# Reading the interface between a minibinder and OorD

A phenylalanine sits in a loop of OorD, a subunit of 2-oxoglutarate-acceptor oxidoreductase, just after a proline and an aspartate. Our target thus offers an aromatic ring, a negative charge and backbone hydrogen-bond partners side by side.

The target sequence: MAKMSAPDGVAVWVNEDRCKGCDICVSVCPAGVLGMGIEKERVLGKVAKVAYPESCIGCVQCELHCPDFAIYVADRKDFKFAKVSKEAQERSEKVKANKYMLLEETILEGRGK

The starting minibinder, 91 residues long: GGMSFEEVFNLIDDGDEYSEIFKEKFKHIYEMGKRMKSKKEVENYFKEQKERIKEHIKYRKRRRKFYKKFYKKFKKFEKLYLKNYKKIKNQ

Backbone model:
Amino acid sequence: MAKMSAPDGVAVWVNEDRCKGCDICVSVCPAGVLGMGIEKERVLGKVAKVAYPESCIGCVQCELHCPDFAIYVADRKDFKFAKVSKEAQERSEKVKANKYMLLEETILEGRGK
Amino acid sequence: GGMSFEEVFNLIDDGDEYSEIFKEKFKHIYEMGKRMKSKKEVENYFKEQKERIKEHIKYRKRRRKFYKKFYKKFKKFEKLYLKNYKKIKNQ
């Protein structure tokens, strides 16, 4: 199936058609890469969005924990992942404290589409 | 009478290195099944999940062992869930 890997040059990708909005991937991401976006037509009213792909460290936890098999992390042979930064760690805590939803500043920056 | 997620998971868990991840995945699947309106909808949902697991076994080869182990437990989970459908819905 054509959707079994992230597109070239992308650290992590979400198949929104499969996502059921459980927040798990946001909760396990240590680098604040992901956040939930509102999608009122979906079963839980939200889907996971990739907002800061440049911060992804390649730990694969979001992919492994996804119960709907909706998330794909690039292979290490195909992508150079980041190291965890203090900024990314702080953002991770902020998004978790925001009920796992994308932060207002993230949305205003045009991220998470 | 009902049958909780914990009761279902305890019947399929063997304490392997992935047990905590599997527990989280099965909890979500258990709850999604409860949101569905009929046993037929649950059957269709589980069929979709099985196809997605098989895709990962086939195409995510660096993680194939993880997905193979999950698939084995998913088949047990599915059987128990559907056999005990009324008890689970009553929970």
């Amino acid at each position: 199936m054509a959707k079994m890997s992230a597109p070239d040059g992308v650290a992590v990708w979400v198949n929104e058609d499969r996502c059921k909005g459980c927040d798990i991937c946001v909760s396990v991401c240590p680098a604040g890469v992901l956040g939930m976006g509102i999608e009122k037509e979906r079963v839980l009213g939200k889907v996971a969005k990739v907002a800061y792909p440049e911060s992804c460290i390649g730990c694969v936890q979001c992919e492994l924990h996804c119960p709907d098999f909706a998330i794909y992390v690039a292979d290490r042979k195909d992508f150079k992942f980041a190291k965890v930064s203090k900024e990314a760690q702080e953002r991770s805590e902020k998004v978790k404290a925001n009920k796992y939803m994308l932060l207002e500043e993230t949305i205003l920056e045009g991220r998470g589409k | 009478g009902g049958m909780s997620f914990e009761e279902v998971f305890n019947l399929i868990d063997d304490g392997d290195e992935y047990s905590e991840i599997f527990k989280e995945k099965f909890k979500h699947i258990y709850e999604m099944g409860k949101r569905m309106k009929s046993k037929k909808e649950v059957e269709n949902y589980f069929k979709e999940q099985k196809e997605r697991i098989k895709e990962h076994i086939k195409y995510r080869k660096r993680r194939r062992k993880f997905y193979k182990k999950f698939y084995k437990k998913f088949k047990k989970f599915e059987k128990l869930y559907l056999k005990n459908y009324k008890k689970i819905k009553n929970q």

That phenylalanine is Phe69, and the binder's helices 2, 3 and 4 all reach it. In each trial we compare a variant with the running best, initially the starting design. The structures are computed, and every binding outcome is inferred from them without any measurement.

## Helix 3 and its neighbours

The first trial pairs Y45K with I53L in binder helix 3, and predicted affinity falls. Tyr45 lies against target Lys20, whereas lysine forms a salt bridge with target Asp68, which loses its hydrogen bond to binder His28. Leu53 still meets target Phe69. That suggests position 45 is the problem, though the pair cannot establish it.

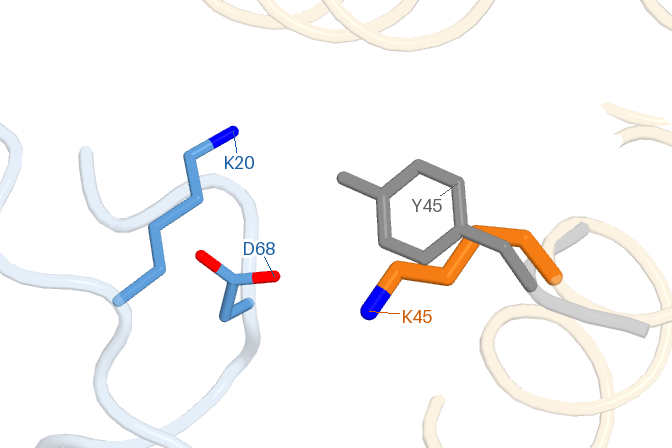
Y45K beside target Lys20 and Asp68, with the old side chain gray, the new one orange and target residues blue. The close-ups each come from a single predicted structure, whose polar contacts are dashed; the text goes by what most predictions agree on, which may be fewer bonds.

Further along the helix, R52K with E55L is predicted to impair binding severely. Binder Arg52 hydrogen-bonds to the backbone of target Asp68; lysine loses that bond but remains near the like-charged target Arg18. Leu55 gives up glutamate's salt bridge to Arg18 and most of its contact with target Met4. Either loss could be costly.

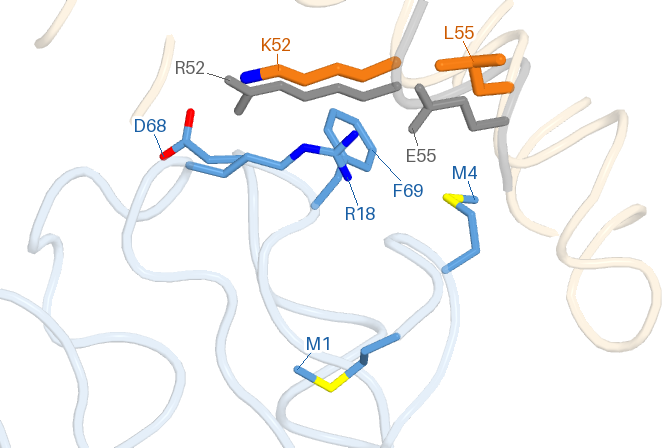
R52K and E55L with target Met4, Arg18, Asp68 and Phe69.

Next come R52D and Y59W, and predicted affinity falls sharply. Binder Asp52 pairs with target Arg18, but binder Glu55 loses its own bridge to that residue, and the bond to the target's Asp68 backbone disappears. Trp59 rests on target Met4 as tyrosine does. Matching charges may not make up for arginine's reach.

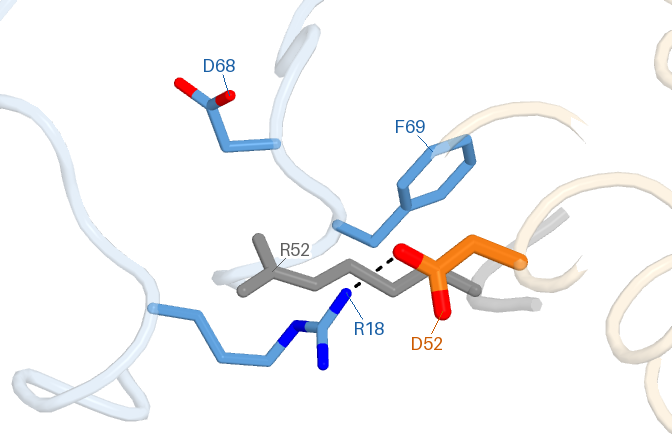
R52D among target Arg18, Asp68 and Phe69.

With I53Y and E55M, we expect a much weaker binder. Tyr53 keeps the contact with target Phe69, while Met55 lies against target Met1 and Met4 without bridging to Arg18. Binder Glu48 picks up a bridge to Arg18, apparently without compensating. Every large drop so far loses the Glu55 bridge, although always alongside other changes.

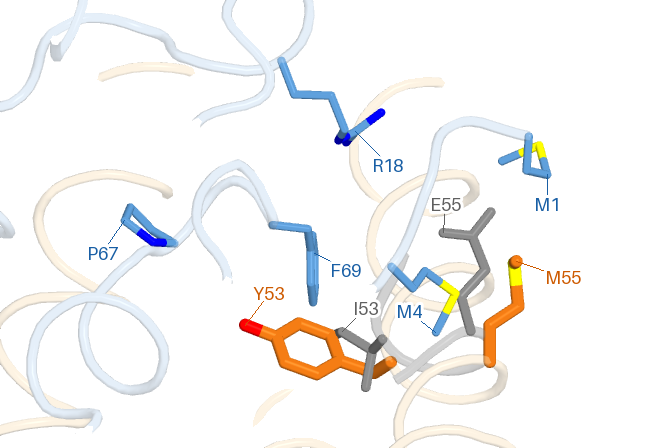
I53Y and E55M with target Met1, Met4, Arg18 and Phe69.

Y45A, on its own, is expected to hurt. Alanine has no steady contact with the target, so the tyrosine's packing against target Lys20 is gone. Binder His28 and Met32 lose contacts too. The ring may both cover the hydrocarbon stretch of Lys20 and support helix 2, which would also fit the lysine result.

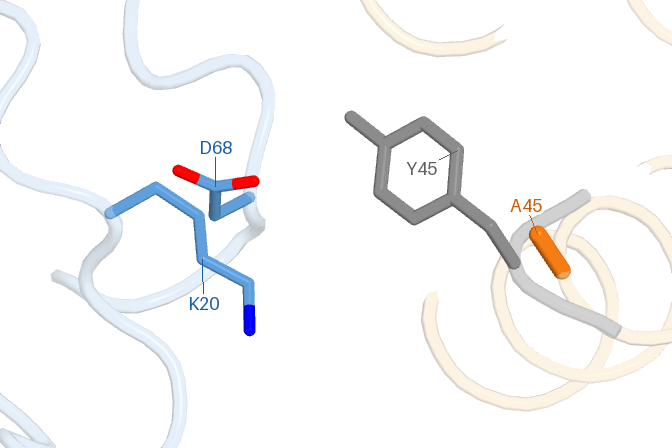
Y45A near target Lys20 and Asp68.

Now take Y59E in helix 3 with Y67N in helix 4: predicted affinity rises. Glu59 only grazes target Met4, where tyrosine packs. Asn67 loses a hydrogen bond to target Glu63 and nearly all contact with Phe69, while binder Arg63 gains a salt bridge to Glu63. That bridge may contribute, but these changes are mostly losses and explain the gain poorly. Both substitutions enter the running best.

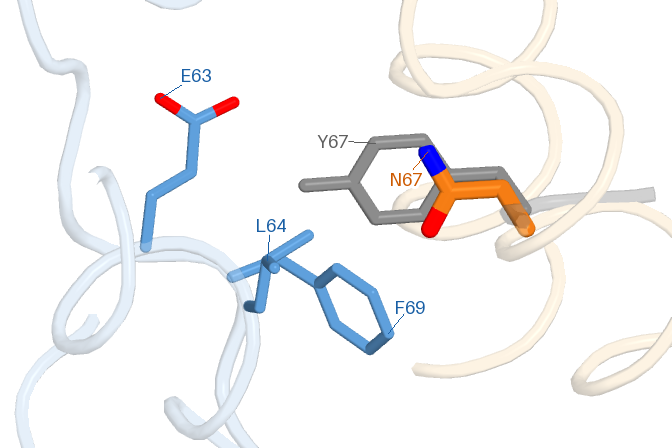
Y67N with target Glu63, Leu64 and Phe69.

## Around the target's Glu63 helix and Pro67 loop

E24H in helix 2, together with R63Y in the loop after helix 3, is predicted to impair binding. Binder position 24 shifts its contact from target Ile24 to target His65. Tyr63 still touches target Val60 and Leu64 but cannot keep the salt bridge to Glu63. Binder Met32 and Tyr45 also lose contact with target Lys20, so several causes are possible.

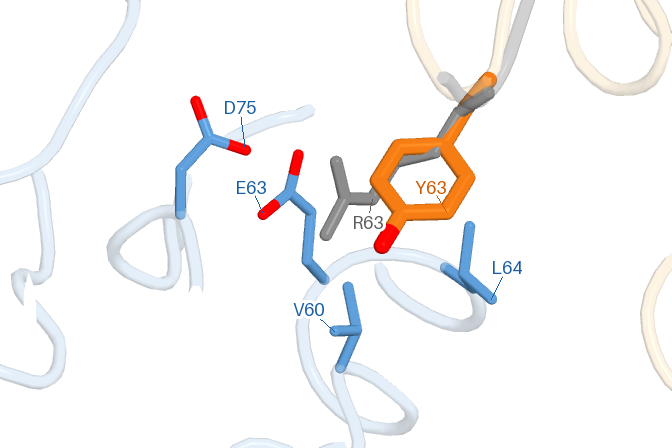
R63Y with target Val60, Glu63, Leu64 and Asp75.

Q49L, alone in helix 3, is expected to help. Glutamine hydrogen-bonds to the backbone of target Pro67, whereas leucine merely brushes that loop. However, binder Tyr45 gains a hydrogen bond to target Asp68, and binder Arg52 gains a salt bridge to it. The benefit may be indirect, with leucine letting its neighbours settle. We carry Leu49 forward.

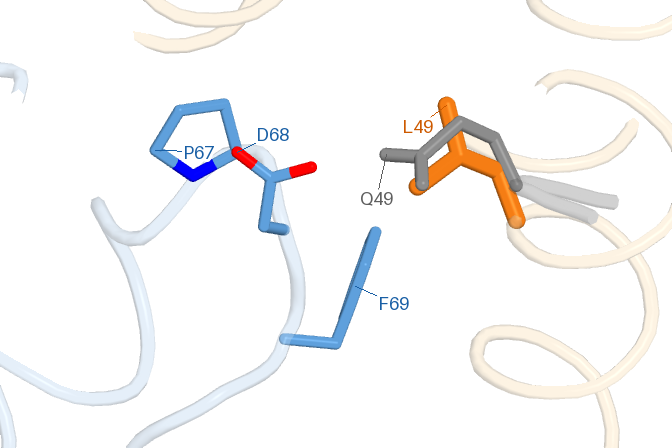
Q49L beside target Pro67, Asp68 and Phe69.

Combining R35E with R63M leaves predicted affinity about the same. In helix 2, Arg35's contact with target Leu44 gives way to a faint one between Glu35 and target Val43. Met63 keeps arginine's contact with target Leu64 and also touches Glu63. Neither positive charge seems essential here, and the running best stands.

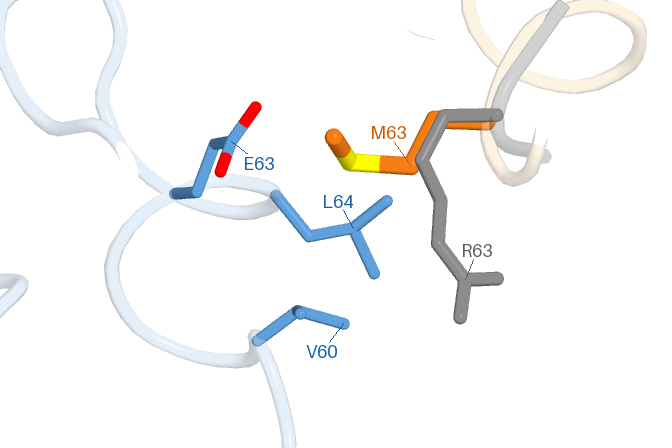
R63M with target Val60, Glu63 and Leu64.

I21L in helix 2 and F66Y in helix 4 give what is expected to be a weaker binder. Leu21 still meets target His65, and Tyr66 stays on target Leu64 while adding a hydrogen bond to its backbone. Binder Lys25 loses its bond to the backbone of target Cys66, but this exchange offers no clear explanation.

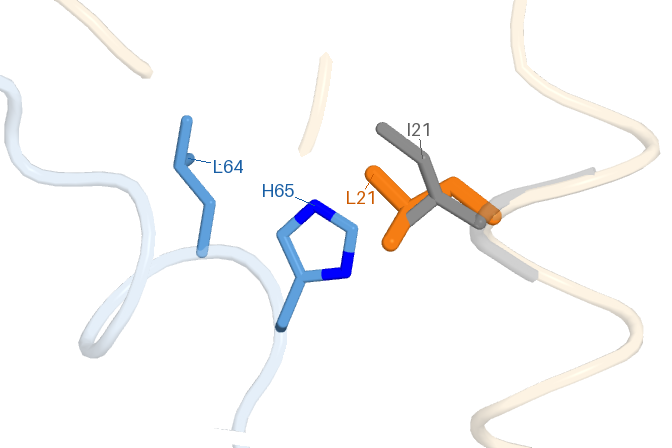
I21L beside target Leu64 and His65.

## Helix 2, helix 3 and the binder's Arg60 loop

Within helix 2, E24I plus H28F is predicted to improve binding. The binder's new Ile24 retains contact with the target's Ile24 and adds target His65. Phe28 gives up histidine's hydrogen bond to target Asp68, keeps target Lys20, Cys22 and Pro67, and reaches target Leu44. Nonpolar side chains plausibly suit this largely hydrophobic surface. Both join the running best, and we cannot divide the credit.

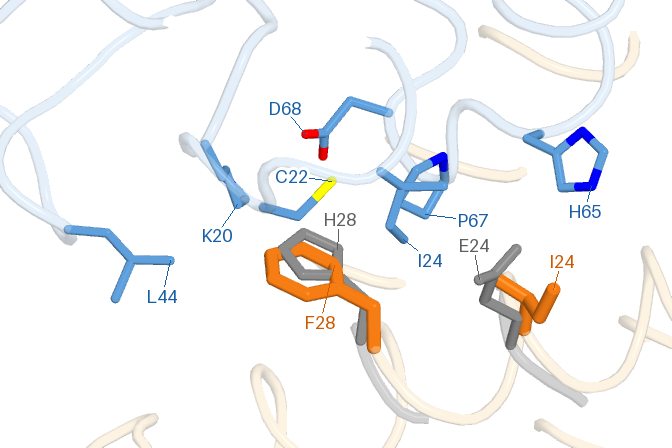
E24I and H28F with target Lys20, Cys22, Ile24, Leu44, His65 and Pro67.

Next door, K25I makes no appreciable difference to predicted affinity. Binder Lys25 hydrogen-bonds to the backbone of target Leu64 and Cys66. Isoleucine loses those bonds and the contact with target Phe69, but stays against His65 and Pro67. Perhaps the bonds only just repay the cost of taking lysine's charge out of water. We keep Lys25.

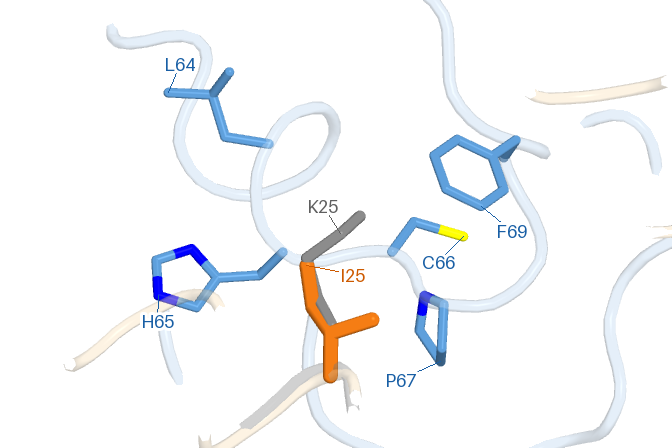
K25I with target Leu64, His65, Cys66, Pro67 and Phe69.

With R62Q in the binder's loop, predicted affinity holds steady. Arginine and glutamine both just skim target Asp75, so there is probably little interaction to lose. The running best is unchanged.

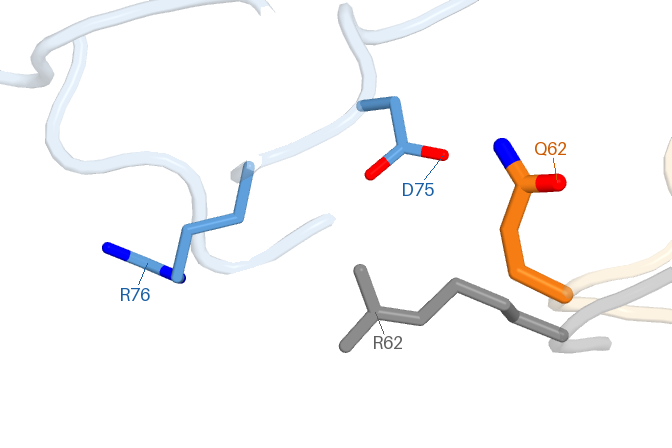
R62Q near target Asp75 and Arg76.

Pair I29W in helix 2 with R60N in the loop, and predicted affinity falls steeply. Binder Arg60 bonds to the backbone of target Met4 and Val73, lies against Met4 and Tyr72, and forms a salt bridge with target Glu63. The shorter asparagine manages only a hydrogen bond to Glu63.

Trp29 adds a bond to the target's Pro67 backbone and contact with Phe69, but binder Phe28 loses target Lys20 and Leu44. Losing the arginine network is a likely cause, though tryptophan's bulk may contribute.

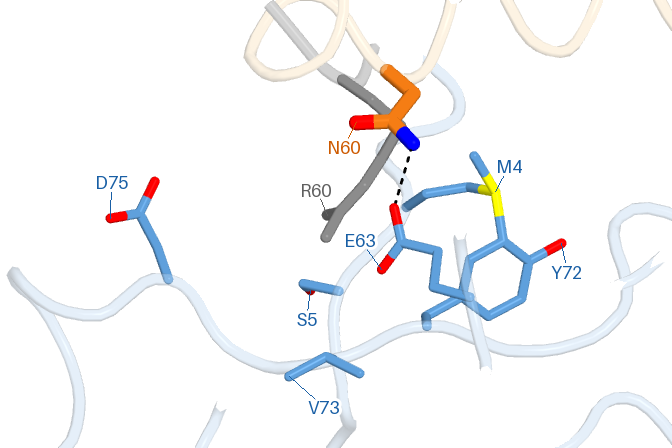
R60N with target Met4, Glu63, Tyr72 and Val73.

The variant with I29V and E59K is expected to bind about as well as the running best. The smaller Val29 almost loses touch with target Pro67, while Lys59 rests on target Met4 as glutamate does. Tolerating this reversal suggests that negative charge at binder position 59 matters little. Neither substitution is retained.

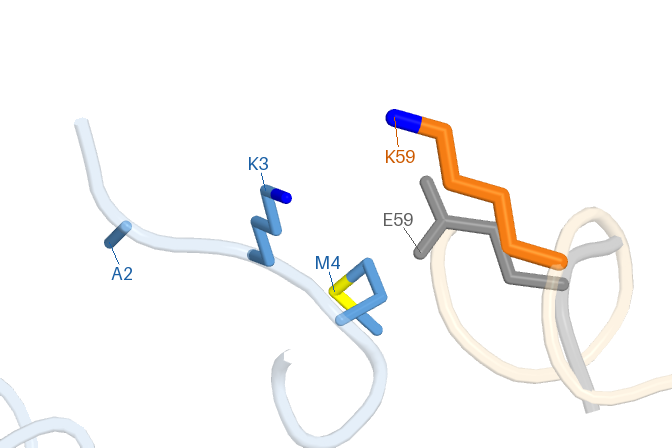
E59K beside target Ala2, Lys3 and Met4.

Back in helix 2, K25E with F28S is expected to hurt. Glu25 loses lysine's bonds to the target backbone. Ser28 hydrogen-bonds to target Lys20 and still touches Pro67, but leaves Cys22 and Leu44. Since isoleucine sheds the same backbone bonds at no evident cost, the missing ring or the new negative charge is the likelier cause.

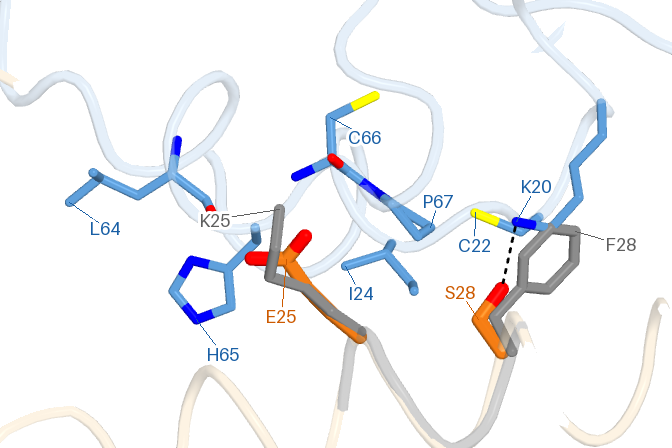
K25E and F28S with target Lys20, Cys22, Leu64, Cys66 and Pro67.

When I24V accompanies L49N, predicted affinity falls. Binder Val24 touches the same target residues as isoleucine, Ile24 and His65, and Asn49 makes only glancing contact with target Pro67. Both substitutions reduce nonpolar surface, which may matter, but the contacts change too little to settle the question.

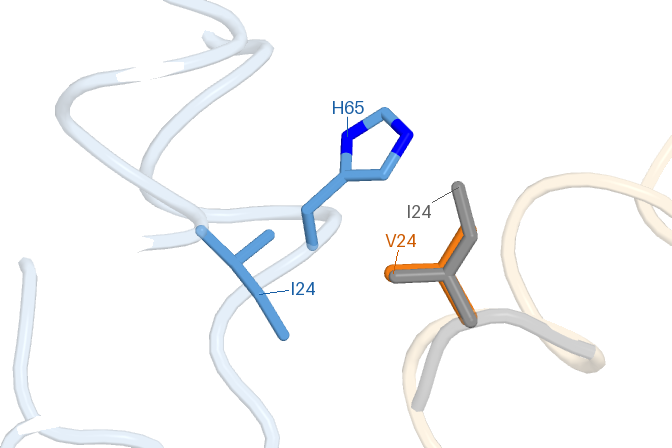
I24V against target Ile24 and His65.

## The interface as a whole

The best design overall carries E24I, H28F, Q49L, Y59E and Y67N. It is expected to be a much stronger binder than the start, and its interface is predicted with confidence.

Its sequence: GGMSFEEVFNLIDDGDEYSEIFKIKFKFIYEMGKRMKSKKEVENYFKELKERIKEHIKERKRRRKFNKKFYKKFKKFEKLYLKNYKKIKNQ

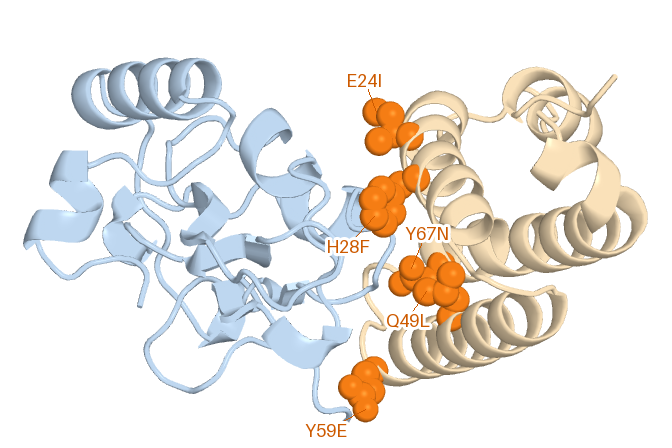
The final complex, with the target pale blue, the binder pale orange and side chains that differ from the start as orange spheres.

So what does OorD want from a binder? Along helix 2, the predictions favor substantial nonpolar side chains: isoleucine at 24 against target Ile24 and His65, together with phenylalanine at 28 against target Cys22, Leu44 and Pro67. On helix 3 they favor tyrosine at 45 over target Lys20, and leucine at 49 beside the Pro67 loop. Binder Ile53, His56 and Phe70 help surround target Phe69, although no trial isolates their contributions.

The predictions also favor keeping long charged side chains where they have specific partners. Binder Arg52 reaches the target's Asp68 backbone, Glu55 pairs with target Arg18, and Arg60 links target Glu63 with the Met4 and Val73 backbone. Every large drop involves replacing one of these, always within a pair of substitutions.

There appears to be more freedom at binder positions 35 and 62, and room for isoleucine at 25 or methionine at 63. Smaller polar residues are favored over the pair of tyrosines at 59 and 67, with either charge tolerated at 59. What the predictions discourage is removing the ring at 45 and, on the evidence of paired substitutions, shrinking the nonpolar residues at 24, 28 and 49, shortening the arginines at 52 and 60, or removing the charge at 55.